# Editing a minibinder against the Shigella flexneri TabA homolog

The target was the toxin-antitoxin biofilm protein TabA homolog from Shigella flexneri.

Target sequence: MIIGNIHNLQPWLPQELRQAIEHIKAHVTAETPKGKHDIEGNRLFYLISEDMTEPYEARRAEYHARYLDIQIVLKGQEGMTFSTQPAGAPDTDWLADKDIAFLPEGVDEKTVILNEGDFVVFYPGEVHKPLCAVGAPAQVRKAVVKMLMA

Starting binder sequence: SEAARRARQIRGLKNLLQLQFFEDIGEVIRRMFRRSVESVGNPELTAAFDRVEADPSSDEAEAEFRRLVRAAIRELRRQQ

In silico complex, binder last:
Amino acid sequence: MIIGNIHNLQPWLPQELRQAIEHIKAHVTAETPKGKHDIEGNRLFYLISEDMTEPYEARRAEYHARYLDIQIVLKGQEGMTFSTQPAGAPDTDWLADKDIAFLPEGVDEKTVILNEGDFVVFYPGEVHKPLCAVGAPAQVRKAVVKMLMA
Amino acid sequence: SEAARRARQIRGLKNLLQLQFFEDIGEVIRRMFRRSVESVGNPELTAAFDRVEADPSSDEAEAEFRRLVRAAIRELRRQQ
């Protein structure tokens, strides 16, 4: 897990992650349509989304097995949880079909608040719960870069 | 058991709210969503899902469907 801001990249950030973030900064605007945008086919792409945040208890903890996520807040504010513990057994295993699994309740969660320009990187196996409300539910615009690791 | 069935219903609906309706959602997961929706037994919710499937680009249809899913979760929790 890596957390930072797209306008203050850490000097130790892996070069491929830095390049992906620089691509988002150079190509994504307020007018970029929602949906999938290819950088290098299925190896590297990003999703633009606009979603309503929900209370923490309404969201599910998830992880991926094949793709790394770079989640970037473009507009608004997102609460998120993550865990430093290994993923336990999922109660919903869609890893083969959609590279996602959901975990039952009781995951050991730590909370972070992402503001505009903040990003978080989740490697395969890293447990996280996105799109949590900070206070009342609100709209957030995000870019999620998907980078194939396996 | 009844409690276990209700927990599975709530989980299926929460999974649906977790994923966006992207064009690349496969038929297996889409069928699981239909089963989750139909398990509620609410014709209004099922009709809202049909409208989303008929026009996946409609923000209005998606918002109404999600509202009805959240309402269904609240009702199922009230029955616990």

All structures and binding effects described here were computed, not measured.

## Step 1: Q18W/M32N

Q18W/M32N was predicted to diminish binding greatly. Gln18, in the binder's first helix, had hydrogen-bonded to the target's Arg59, Glu62 and Arg60 backbone, while Met32, in its second helix, had rested on target Trp94. The model could not place the variant reliably. A bulky tryptophan may have crowded a polar site, but the two effects could not be separated. The starting sequence remained the working design.

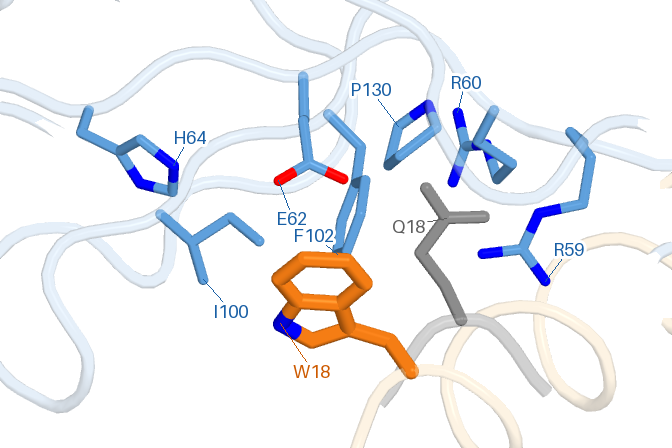
Q18W, with the old side chain in gray, the new one in orange and target residues, including Arg59, Arg60, Glu62 and Phe102, in blue. Here and below, any dashes link polar atoms that lie close in one sampled model; some don't hold up in repeat predictions, and the text doesn't count them.

## Step 2: L19S/I25G

With L19S/I25G, predicted affinity decreased sharply, and the pair was dropped. Both positions lay in the loop after the binder's first helix, where Leu19 had nestled against target Trp94 and Ile100, and Ile25 had grazed target Lys98. No dependable complex emerged. Lost hydrophobic contact and a more flexible loop were both plausible causes.

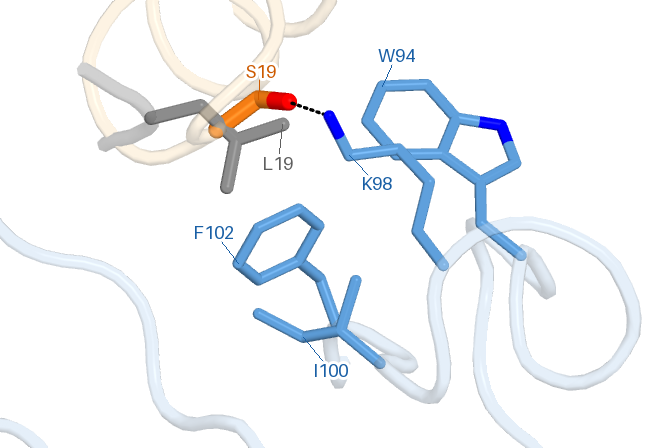
L19S beside target Trp94, Lys98, Ile100 and Phe102.

## Step 3: K14G/Q18A

K14G/Q18A made the design less likely to bind, by the model, and was not kept. Lys14, in the binder's first helix, had formed a salt bridge with target Glu105 and a hydrogen bond to the backbone of target Glu57. The pair removed both that side chain and the amide of binder Gln18. The variant's placement was uncertain, so neither edit could be blamed individually.

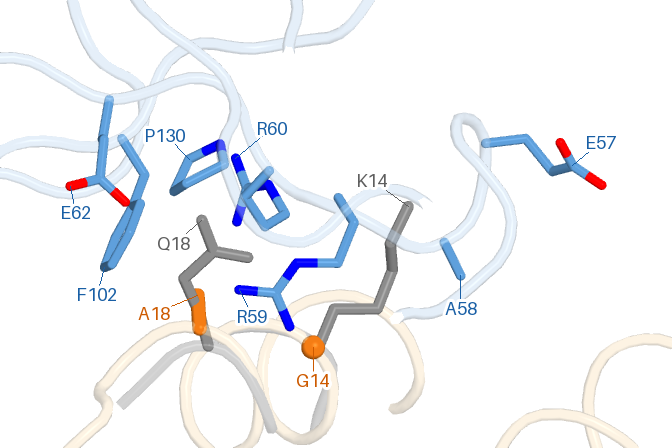
K14G/Q18A near target Glu57, Arg59, Arg60 and Glu62.

## Step 4: R11Y/Q20R

R11Y/Q20R brought a large decrease in predicted affinity, leaving the working design unchanged. Arg11, in the binder's first helix, had formed a salt bridge with target Asp91 and lain against target Arg60 despite their shared positive charge. Binder Gln20, in the loop, had only brushed target Asp51. A rigid aromatic ring may have fitted poorly where flexible arginine had been, though there was no reliable structure to confirm this.

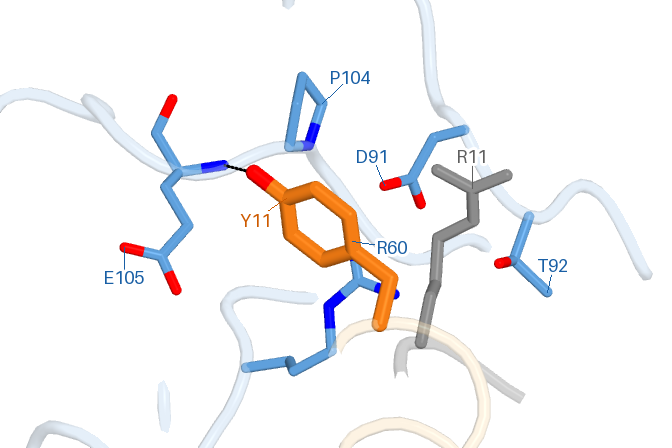
R11Y among target Arg60, Asp91, Thr92 and Glu105.

## Step 5: D24H

D24H was predicted to diminish binding and was set aside. The backbone of Asp24, in the binder's loop, had hydrogen-bonded to target Lys98, and the variant found no convincing position on the target. Histidine offers the same backbone groups, so that contact alone did not explain the result. Aspartate may have helped shape the loop or complemented the lysine's charge.

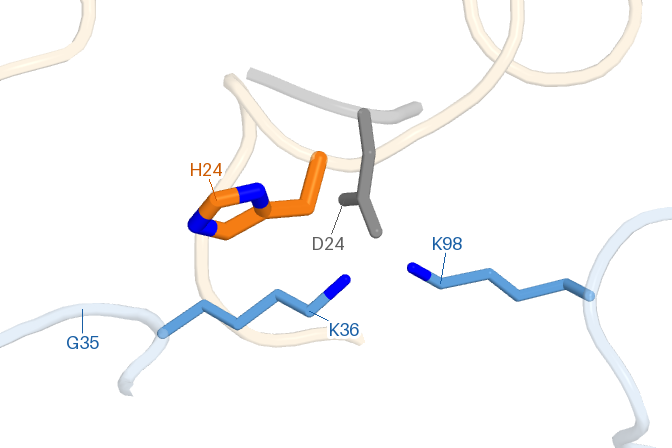
D24H near target Gly35, Lys36 and Lys98.

## Step 6: R11G/Q20K

Predicted affinity decreased slightly with R11G/Q20K, which was not carried forward. Binder position 11 gave up its salt bridge to target Asp91, but the glycine backbone hydrogen-bonded to target Arg60, and binder Lys20 paired with target Asp51. Nearby, binder Gln18 lost its hydrogen bonds to target Arg59 and Glu62 and gained one to the target's Ala58 backbone. The gains appeared to offset most of the losses.

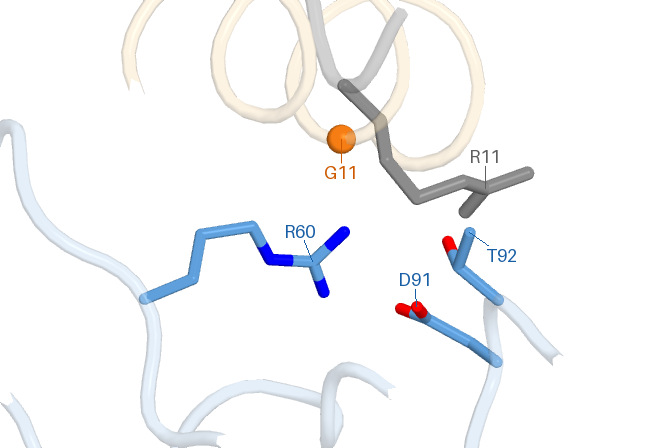
R11G beside target Arg60, Asp91 and Thr92.

## Step 7: Q18S/G26P

Q18S/G26P was predicted to boost binding, and this variant became the working design. Binder Ser18 kept contact with target Phe102 but none of the glutamine's hydrogen bonds. In the binder's loop, Pro26 settled against target Asp97, where glycine had made no lasting contact. Binder Arg11 also lost its salt bridge. Proline restricts the backbone and may have held the loop in a suitable shape, but neither edit was tested alone.

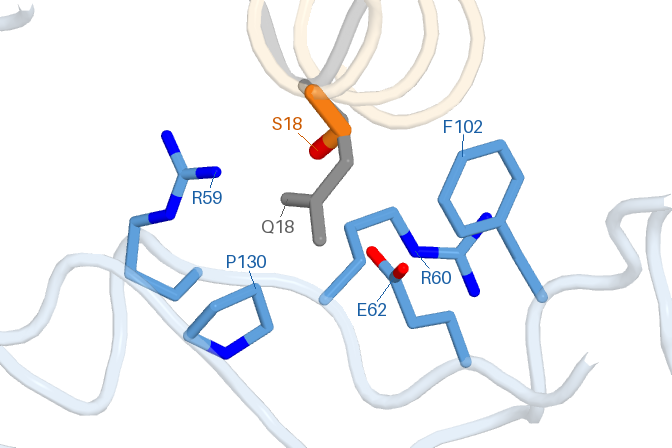
Q18S among target Arg59, Arg60, Glu62 and Phe102.

## Step 8: R11Y/Q20K

By the model, the R11Y/Q20K variant was far less likely to bind, and it was discarded. Binder Arg11 had lain against target Arg60 and Asp91, and binder Gln20 had skimmed target Ser49. The new arrangement was too uncertain to interpret. Q20K had cost little alongside glycine in step 6, whereas both pairs containing R11Y fared badly, which cast suspicion on the tyrosine.

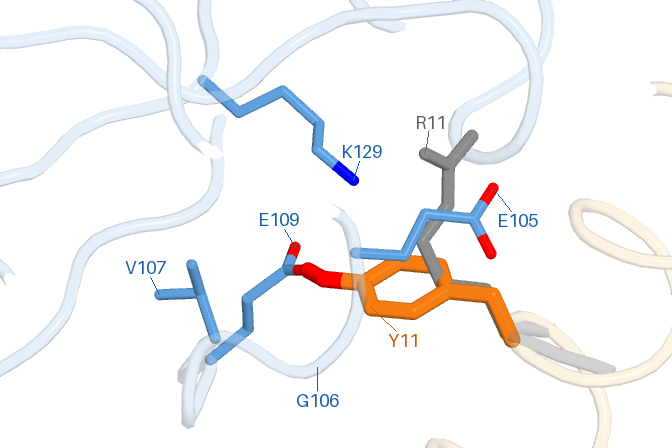
R11Y, with the old binder laid onto the new pose, near target Glu105, Val107, Glu109 and Lys129.

## Step 9: V28K

V28K increased predicted affinity and joined the working design. Val28, in the binder's second helix, had presented a nonpolar side chain to target Asp97. Lysine formed a salt bridge with that carboxylate instead. With only one edit involved, the matching of charges was the likely explanation.

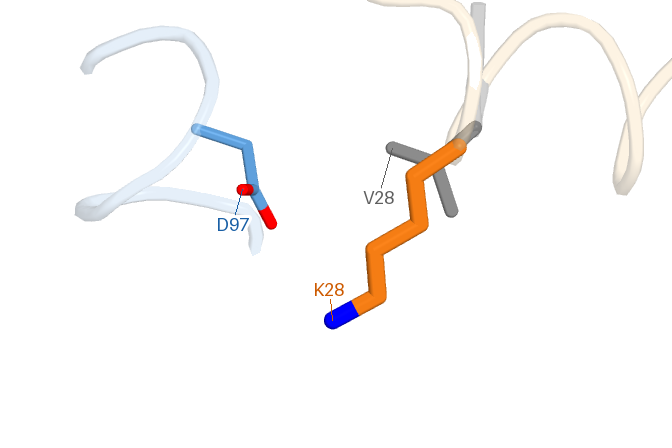
V28K beside target Asp97.

## Step 10: K14G/K28V

K14G/K28V was predicted to diminish binding, so both lysines stayed. Binder Gly14 lost the links to target Glu57 and Glu105 and only grazed target Arg60, while binder Val28 could not form the salt bridge to target Asp97. Phe21, in the binder's loop, also left target Gly35, Leu47 and Ser49. Undoing step 9 probably contributed, and the glycine's share was unclear.

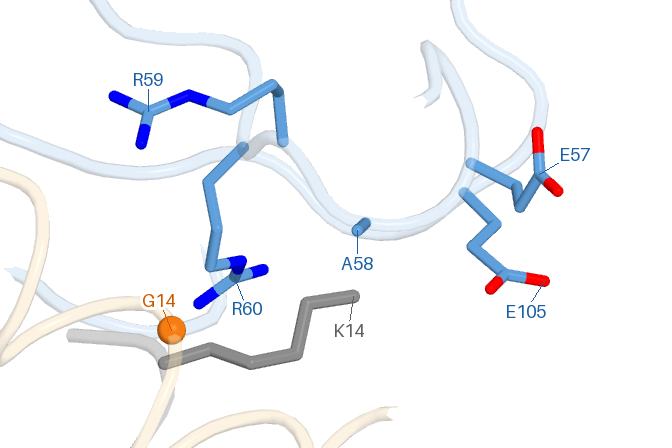
K14G near target Glu57, Ala58, Arg60 and Glu105.

## Step 11: M32A

M32A left predicted affinity essentially unchanged and was not adopted at this step. Binder Met32 had leaned on target Trp94, which alanine scarcely reached. Elsewhere, binder Arg11 regained its salt bridge to target Asp91, and binder Asp24 lost its hydrogen bond to target Lys98. The methionine seemed dispensable, perhaps because several other binder residues covered the tryptophan.

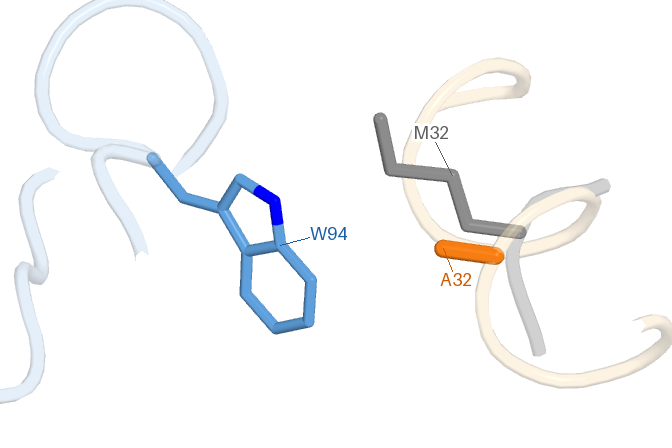
M32A beside target Trp94.

## Step 12: R11W/K14Q

Predicted affinity decreased steeply with R11W/K14Q, and the working design stood. Binder Trp11 lay against target Arg60, Asp91 and Glu105. Binder Gln14 hydrogen-bonded to the backbone of target Ala58 but lacked the lysine's salt bridge, and the bridge between binder Asp59 and target Lys34 also disappeared. As with tyrosine, a large ring seemed ill-suited to this charged patch, although K14Q may have contributed.

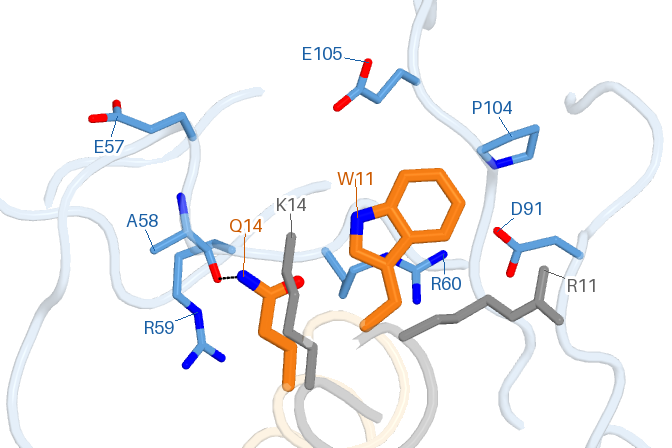
R11W/K14Q among target Ala58, Arg60, Asp91 and Glu105.

## Step 13: K14G/M32A

K14G/M32A made the design more likely to bind, by the model, and both edits were kept. Binder Gly14 and Ala32 retained only glancing contact with target Arg60 and Trp94, respectively. New contacts appeared elsewhere: binder Phe21 met target Lys34, and in the binder's fourth helix, Arg70 reached target Met52 and Arg77 hydrogen-bonded to the backbone of target Glu57.

Because M32A alone had been neutral, the gain pointed to K14G, at least alongside Ala32. Trimming the lysine may have let the binder settle differently. The earlier pairs containing K14G had lacked binder Lys28 and Ala32, so any benefit might depend on context.

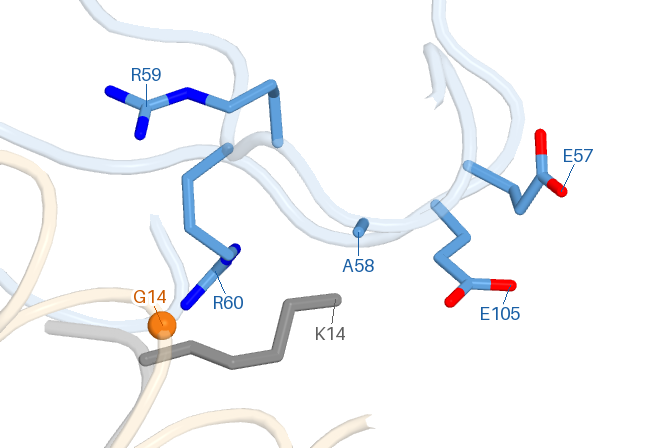
K14G beside target Glu57, Ala58, Arg59, Arg60 and Glu105.

## Step 14: L17F/F33E

L17F/F33E was predicted to diminish binding severely and was rejected. In the binder's first helix, Leu17 had hardly reached target Arg59, whereas Phe17 hydrogen-bonded to it through the backbone and contacted target Glu54 and Ala58. In the binder's second helix, Phe33 had rested on target Trp94, but Glu33 found no stable partner. Binder Glu62 and Arg66 also approached like charges, target Asp51 and Arg59 respectively. Losing the aromatic contact plausibly hurt, though neither edit was isolated.

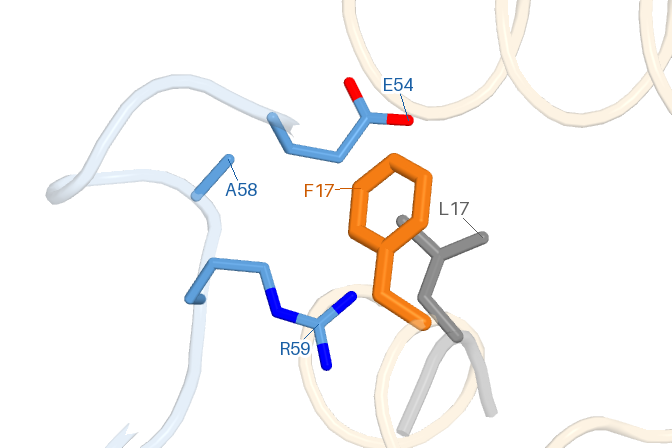
L17F near target Glu54, Ala58 and Arg59.

## Step 15: F21Y

With F21Y, predicted affinity held about level, and the working design kept phenylalanine. Binder Phe21 had lain across target Lys34, Gly35, Leu47 and Ser49, while the more polar tyrosine made no persistent contact. Binder Phe22 moved onto target Gly35, and binder Pro26 and Ala32 gained contact with target Lys98 and Trp94, which may have compensated.

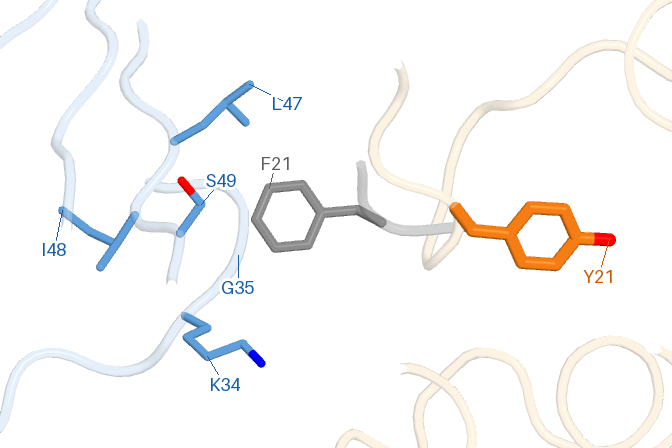
F21Y beside target Lys34, Gly35, Leu47 and Ser49.

## Step 16: I29Y

I29Y left the design much less likely to bind, by the model, and was not retained. Ile29, in the binder's second helix, had fitted against target Trp94, Asp97 and Lys98. The variant could not be positioned with confidence. The space probably suited a compact hydrophobic side chain better than a long, polar-tipped ring.

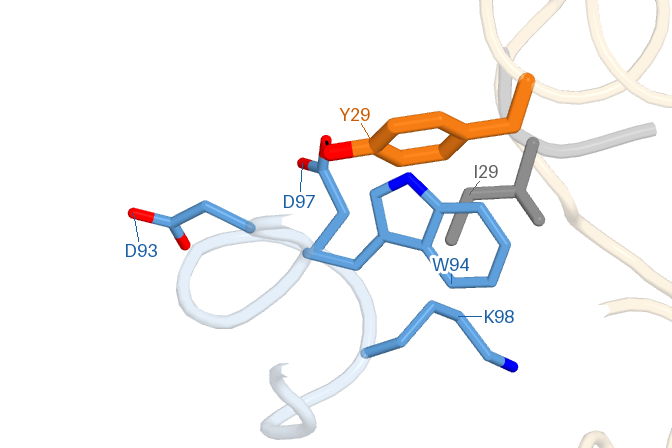
I29Y among target Asp93, Trp94, Asp97 and Lys98.

## The resulting design

The best design in the series came from step 13 and carried K14G/Q18S/G26P/V28K/M32A. Its predicted affinity was far higher than that of the starting binder, and its interface was modelled with confidence.

Final binder sequence: SEAARRARQIRGLGNLLSLQFFEDIPEKIRRAFRRSVESVGNPELTAAFDRVEADPSSDEAEAEFRRLVRAAIRELRRQQ

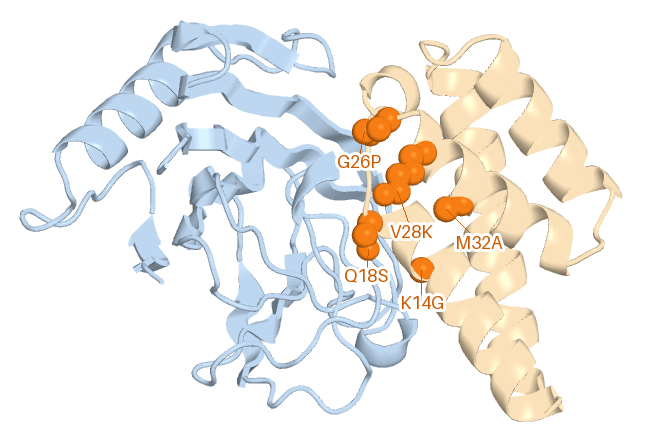
The whole final complex, with the target in pale blue, the binder in pale orange and side chains that differ from the start as orange spheres.

## What this target wants from a binder

The predictions favored hydrophobic cover around target Trp94, supplied by binder Leu19, Ile29 and Phe33, although only Ile29 was edited alone. They also favored a positive side chain at binder position 28, facing target Asp97. Small residues at binder positions 14, 18 and 32 and proline at 26 did well in combination, and arginine remained the preferred residue at 11.

Other modelled contacts went untested: binder Asn15 hydrogen-bonded to target Arg60 and Thr92, and binder Asp59 and Arg70 formed salt bridges with target Lys34 and Glu54.

The predictions argued against tyrosine at binder position 29 and histidine at 24. With less certainty, because the edits came in pairs, they also disfavored large aromatic residues at binder positions 11 and 18, and polar or charged replacements for binder Leu19 and Phe33.